# Tuning a nanobody against a halobacterial TusA protein

The target is a sulfurtransferase of the TusA family from Halobacteria.

Target sequence: MTDVFNPDVTIDSRGATCPGPMMDLIGKVKTLDPGTVVELQTSERNSTTDVPEWLEKAGHDLLEIEERDGHWNIYLEVN

Starting nanobody: EVQLVESGGGLVQAGGSLRLSCVASGITVEENVLAWYRQPPGNERDWVATIFGDYTKYADSVKGRFTVSRDNAKNTLYLQMNSLEPEDTATYYCWDYDNGIWGQGTLVTVSS

Folding the sequences together gives this model.
Amino acid sequence: MTDVFNPDVTIDSRGATCPGPMMDLIGKVKTLDPGTVVELQTSERNSTTDVPEWLEKAGHDLLEIEERDGHWNIYLEVN
Amino acid sequence: EVQLVESGGGLVQAGGSLRLSCVASGITVEENVLAWYRQPPGNERDWVATIFGDYTKYADSVKGRFTVSRDNAKNTLYLQMNSLEPEDTATYYCWDYDNGIWGQGTLVTVSS
């Protein structure tokens, strides 16, 4: 399957439990330039609610949440 | 060099309150992803709370009882712990995600 979004950066946080995926995302995003498309890969269901909440507060754009076998791919754009 | 120094731990009775401090050097608490963890005796280190900018998040076990905050002028991270329970007994650690650095820890003992 070809991804609808071609991420510039992929963060593989699969296998990490809370708060691992959120810390990985926040830590990486703070180093990235506006316009960067990020793919976060997470096995933690809480990421599907926590990431959109954080993106809104931080002023970044949620693009899509894809459920895959055994994990989620969350796409976002850094502003 | 990055250093984190925790303080404020001690013995407190159940239902009581304590405030822990984590004084940072080599980083600014405003700019880094910071967290509190705790390690109960004989157990693994558990996440307690995270702060970055205006973002805060808490473990379910402490939500509503603990508050993480910071004082940028003093370069210090705080953990206000209210309604303490014996299960909160642990060594509490401050953690800087950006550099992967832990403090030395401060022991909190909650007696029944």

The site is a mostly helical patch made of target M22, M23, I26, G27, K30, D50, W54 and K57, with C18 and P19 in a loop. Residues are numbered sequentially along each chain, not by an antibody scheme.

All structures and outcomes here are computed predictions of the interface, not measurements. Each candidate is compared with the reference, the best design so far. Residues belong to the nanobody unless marked as the target's.

## 1. Y55A and W95Y

Problem: What happens with Y55A in CDR2 and W95Y in CDR3?

Solution: The candidate is far less likely to bind, by the model. In the reference, Y55 lies against target M22, I26 and W54, and W95 against target M23. With both side chains smaller, no reliable pose emerges. Lost hydrophobic surface is a plausible cause, though neither replacement is tested alone.

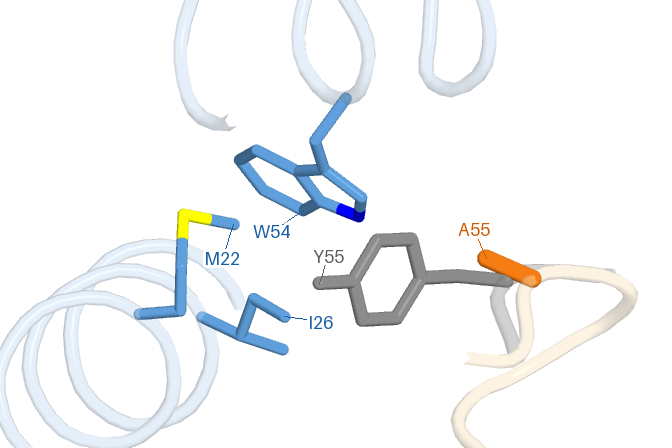
Y55A laid onto the earlier pose near target M22, I26 and W54, with the old side chain gray, the new one orange and target residues blue. In every panel, a dashed line is a polar contact in that particular model; some don't hold up in repeat predictions, and the text doesn't count them.

## 2. V33Y and F52V

Problem: How does V33Y in CDR1 fare alongside F52V in CDR2?

Solution: The predicted effect is strongly negative. V33 touches target M23 and I26, while F52 meets target I26, K30 and W54. The candidate cannot be placed with confidence. Tyrosine may crowd one spot, or valine may leave a gap at the other.

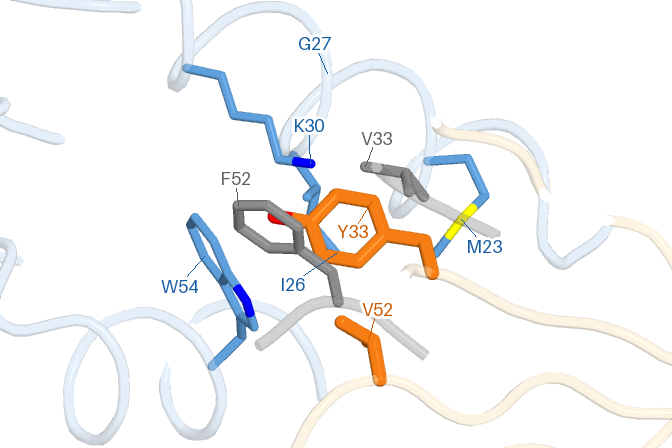
V33Y and F52V beside target M23, I26, K30 and W54.

## 3. F52Y and K57F

Problem: What do F52Y and K57F do to CDR2?

Solution: By the model, this candidate is more likely to bind. Y52 keeps target I26 and K30 but loses target W54, and V33 loses target I26. Position 57 trades a salt bridge with target D50 for packing against target P19 and M22. Covering those nonpolar residues may be worth more than the charge pair. Both replacements enter the reference.

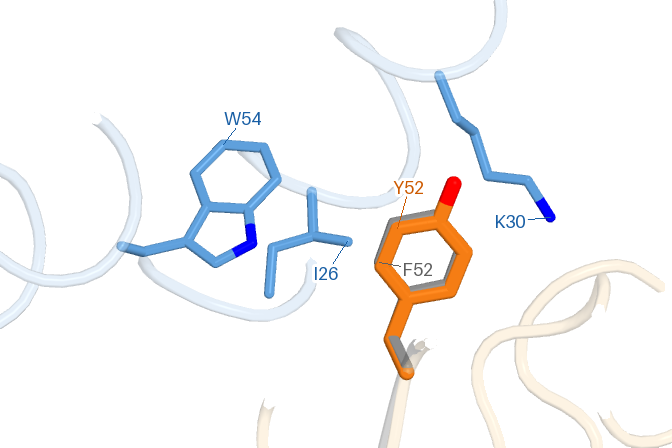
F52Y beside target I26, K30 and W54.

## 4. G53R and Y97N

Problem: What follows from G53R in CDR2 with Y97N in CDR3?

Solution: The predicted effect is positive, and both are carried forward. Position 53 has no consistent target contact before or after. Y97 touched target M23 and G27 and hydrogen-bonded to target D24; the smaller N97 stays against target M23 and hydrogen-bonds to its backbone. V33 also gains target K30, while W95 loses target M23. The credit cannot be divided between the replacements.

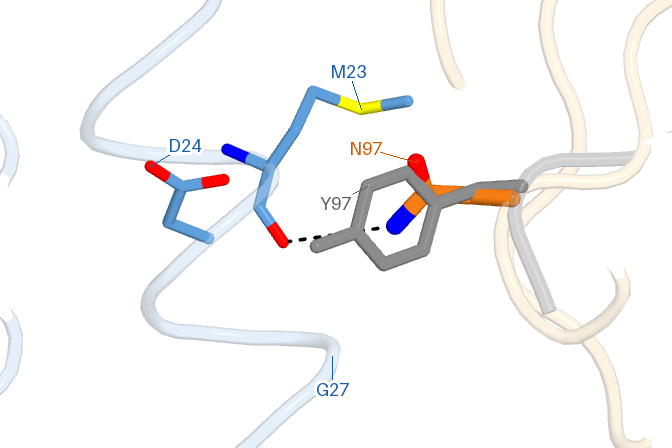
Y97N beside target M23, D24 and G27.

## 5. Y52F

Problem: What does reverting position 52 with Y52F do?

Solution: The prediction is essentially unchanged, so Y52 stays. Either ring rests on target I26 and K30, although V33 slips off target K30. The hydroxyl seems dispensable, which hints that K57F drove the gain in candidate 3.

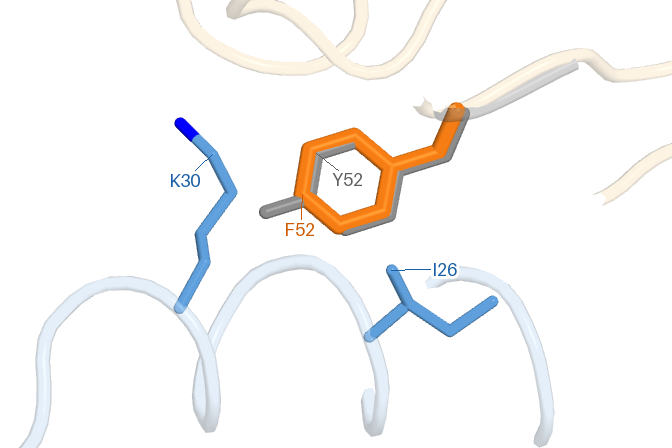
Y52F beside target I26 and K30.

## 6. Y55N and F57L

Problem: How does CDR2 respond to Y55N and F57L?

Solution: Binding becomes far less likely, by the model. In the current reference, Y55 sits against target W54 and K57, whereas N55 reaches only target A58. L57 keeps the phenylalanine's contacts with target M22 and I26 and adds target W54. That points tentatively to position 55, where a small amide replaces a broad ring.

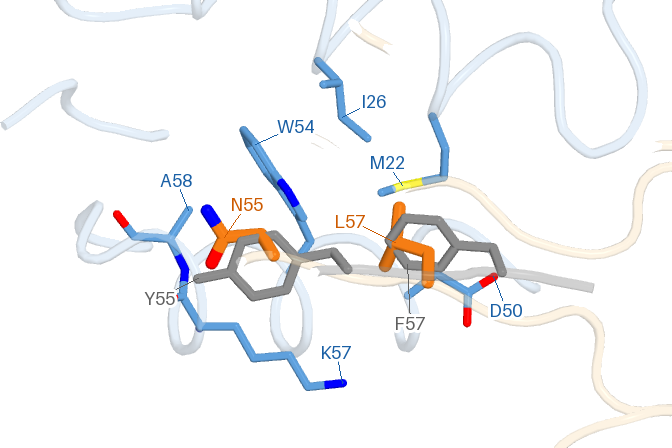
Y55N and F57L among target M22, I26, W54, K57 and A58.

## 7. F57Y

Problem: What if F57Y adds a hydroxyl to this CDR2 ring?

Solution: The predicted effect is neutral, and F57 remains. Y57 keeps target M22, loses target I26, reaches target C18 and P19, and hydrogen-bonds to target D50. The new bond may only repay the cost of taking two polar groups out of water.

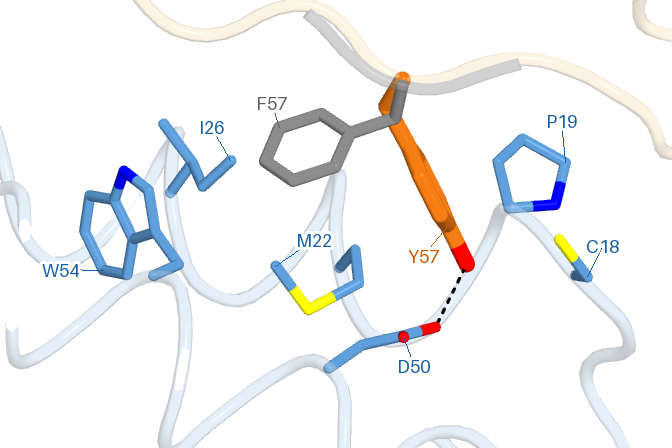
F57Y among target C18, P19, M22, I26 and D50.

## 8. D98Q

Problem: What does D98Q do in CDR3?

Solution: This candidate is much less likely to bind, by the model. D98 touches target K30 and forms a salt bridge with it. Glutamine is longer and uncharged, and the candidate finds no convincing pose. Either charge or length could be responsible.

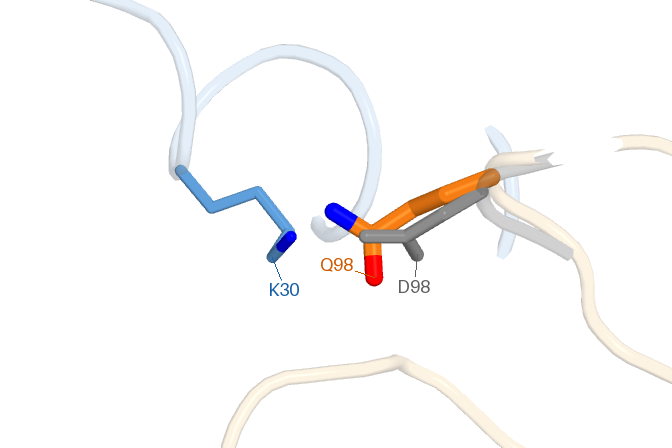
D98Q laid onto the earlier pose near target K30.

## 9. D98N

Problem: How does D98N compare, with a side chain of aspartate's size?

Solution: The predicted effect is again strongly negative. Asparagine preserves the shape but cannot form the salt bridge to target K30, and no dependable pose appears. Together, the two amides suggest that the negative charge is what matters.

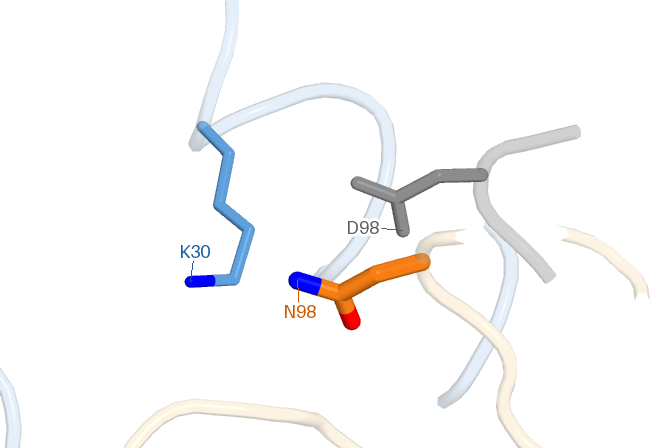
D98N near target K30.

## 10. N32T and V33W

Problem: What happens when CDR1 takes N32T and V33W?

Solution: The model makes binding far less likely. N32 only grazes target K30, while V33 sits against target M23 and K30. The candidate has no trustworthy placement. Tryptophan may be too bulky here, though N32T could also disturb the loop.

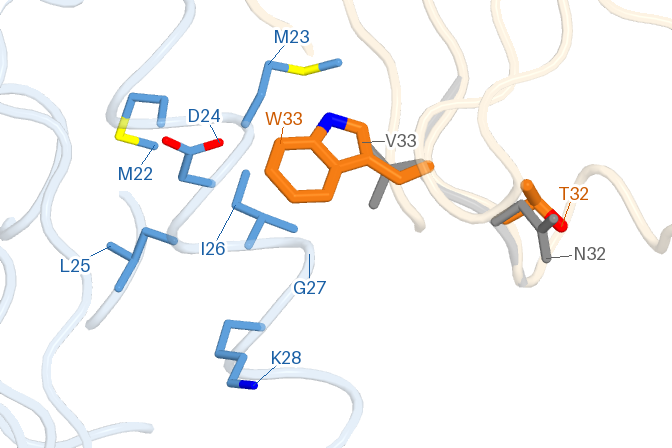
V33W and N32T laid onto the earlier pose near target M23, I26 and G27.

## 11. N32F and Y52I

Problem: What comes of N32F in CDR1 with Y52I in CDR2?

Solution: The predicted effect is sharply negative. The replacements enlarge a residue that skims target K30 and remove the ring covering target I26 and K30, leaving the pose unresolved. As in candidate 2, a branched side chain at 52 accompanies a large drop, but it again has a partner.

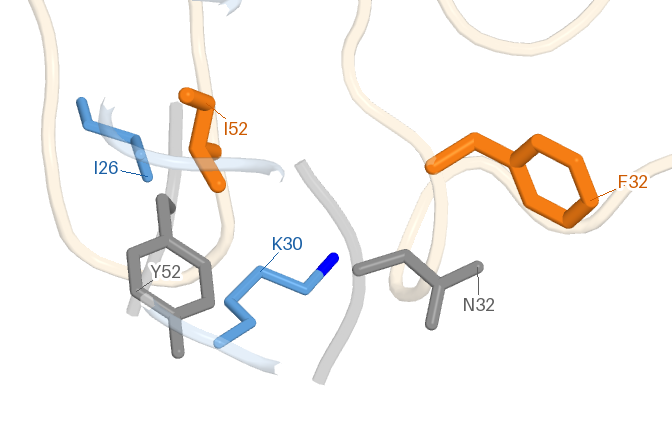
Y52I and N32F near target I26 and K30.

## 12. V33H and Y55I

Problem: How do V33H in CDR1 and Y55I in CDR2 fare together?

Solution: By the model, the pair is far less likely to bind. Histidine puts a polar ring where valine met target M23 and K30, and isoleucine removes the ring lying on target W54 and K57. No clear pose forms, and either change could be the cause.

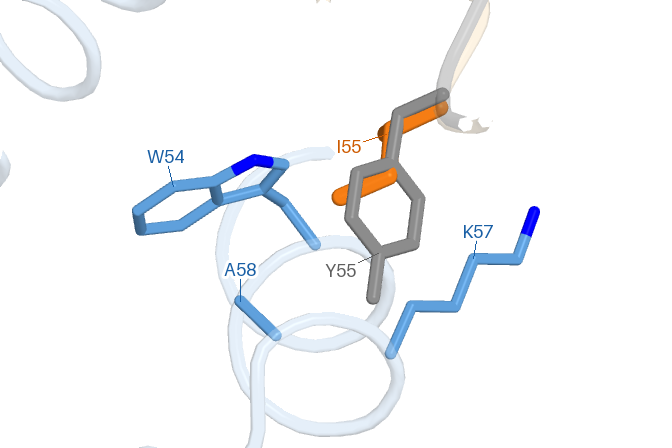
Y55I near target W54, K57 and A58.

## 13. Y55F and F57V

Problem: What do Y55F and F57V bring to CDR2?

Solution: Their predicted effect is strongly negative. F55 keeps target W54 and trades target K57 for target M22 and I26. V57 leaves those two residues and merely brushes target D50, while V33 loses target K30. Valine may be too short, although the missing hydroxyl at 55 could also matter.

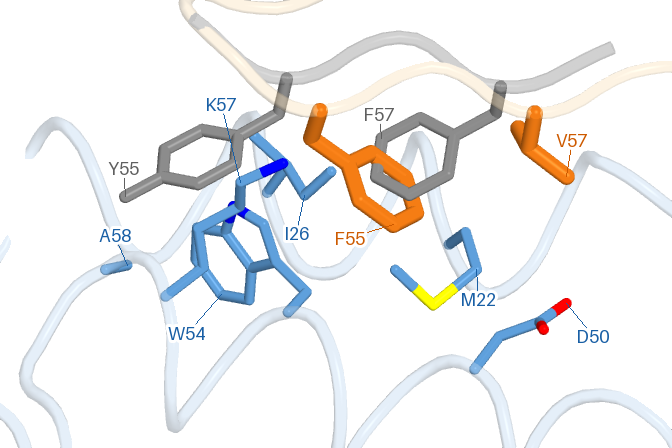
Y55F and F57V among target M22, I26, D50, W54 and K57.

## 14. F57Q and N97F

Problem: What results from F57Q in CDR2 with N97F in CDR3?

Solution: The candidate is less likely to bind, by the model. Q57 hydrogen-bonds to target D50 but abandons target M22 and I26. F97 touches target M23 and G27 without the backbone hydrogen bond. W95 regains target M23, while V33 loses target K30 and Y55 loses target K57. A polar link to target D50 seems a poor substitute for packing, though N97F may share the cost.

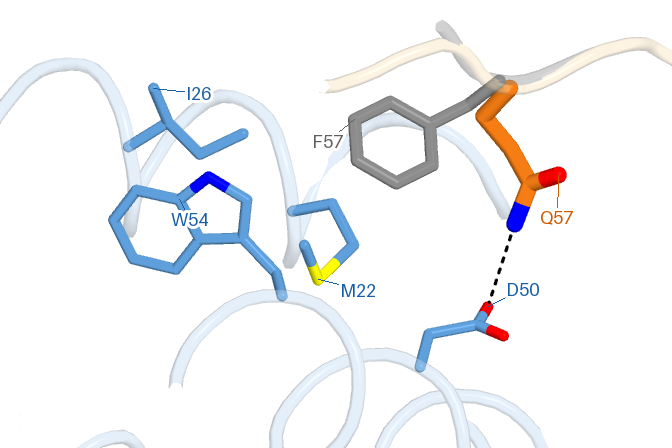
F57Q among target M22, I26, D50 and W54.

## 15. E31Q and Y55W

Problem: How does E31Q in CDR1 combine with Y55W in CDR2?

Solution: The predicted effect is negative. Q31 retains the backbone hydrogen bond to target K30. W55 shifts from target W54 and K57 to target M22, I26 and W54, and Y52 gains target W54. These contacts do not explain the decline; the larger ring or the lost charge might.

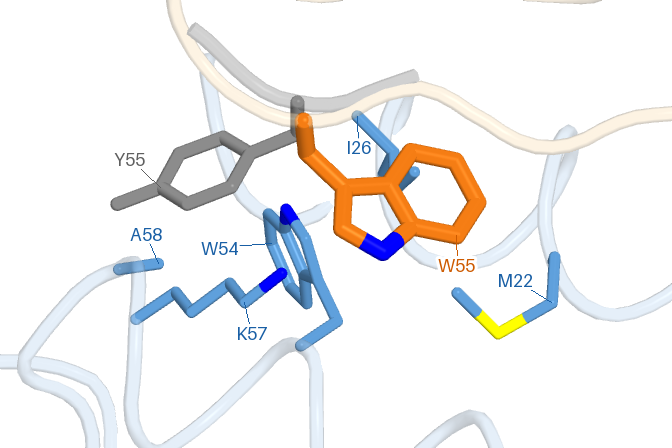
Y55W among target M22, I26, W54 and K57.

## 16. T50N

Problem: What does T50N do in CDR2?

Solution: It makes binding much less likely, by the model. N50 still touches target M23, as threonine did, but V33 loses that contact. An amide may suit the nonpolar methionine less well than threonine's methyl group, and may unsettle the neighboring packing.

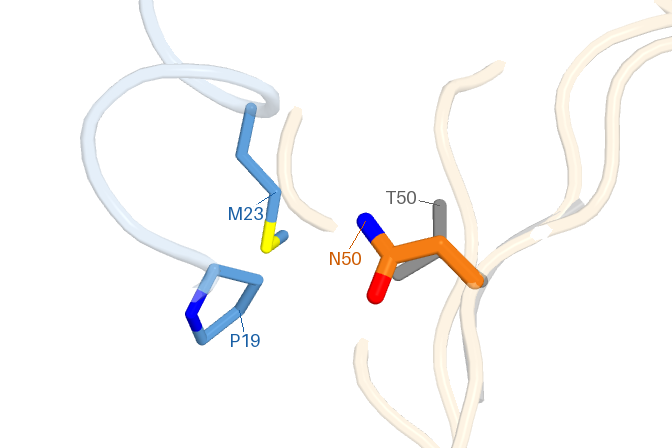
T50N beside target P19 and M23.

## 17. V33L

Problem: What happens with V33L in CDR1?

Solution: The predicted effect is positive, and the candidate becomes the reference. L33 lies against target M23 and I26, where valine met target M23 and K30. Leucine plausibly fills this hydrophobic space without a ring's rigid bulk. N97 loses its hydrogen bond to the target M23 backbone, so that bond appears nonessential.

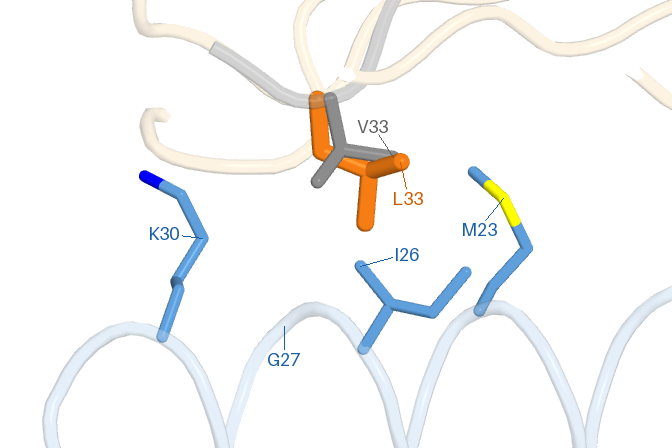
V33L among target M23, I26, G27 and K30.

## What this target wants

The best design is candidate 17, carrying V33L, F52Y, G53R, K57F and Y97N. By the model, it is far more likely to bind than the start, with moderate confidence in its interface.

Final sequence: EVQLVESGGGLVQAGGSLRLSCVASGITVEENLLAWYRQPPGNERDWVATIYRDYTFYADSVKGRFTVSRDNAKNTLYLQMNSLEPEDTATYYCWDNDNGIWGQGTLVTVSS

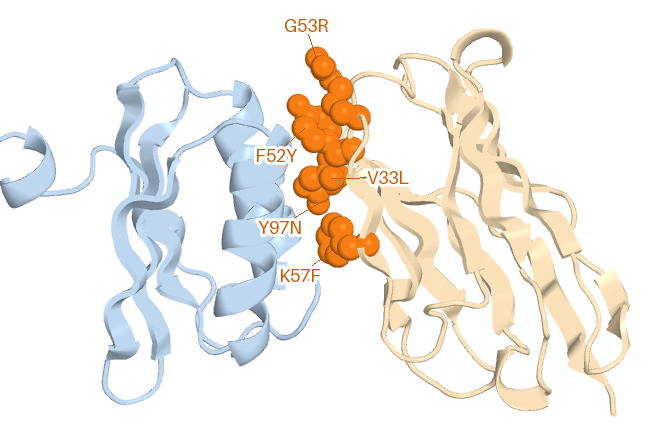
The final complex, with the target pale blue, the nanobody pale orange and the changed side chains as orange spheres.

The predictions favor hydrophobic cover over target P19, M22, M23, I26 and W54. That means leucine at 33, phenylalanine or tyrosine at 52 and 57, and tyrosine at 55. T50 and N97 border target M23, and framework W47, never varied, covers target C18 and P19.

Beside this packing, the predictions favor a negative charge at 98 facing target K30. Backbone hydrogen bonds also link E31 to target K30 and D54 to target K57.

The clearest replacements to avoid are neutral amides at 98 and asparagine at 50. Rings at 33, branched side chains at 52, alternatives to Y55, and leucine, valine or glutamine at 57 also look unfavorable, although each was tried only alongside another replacement.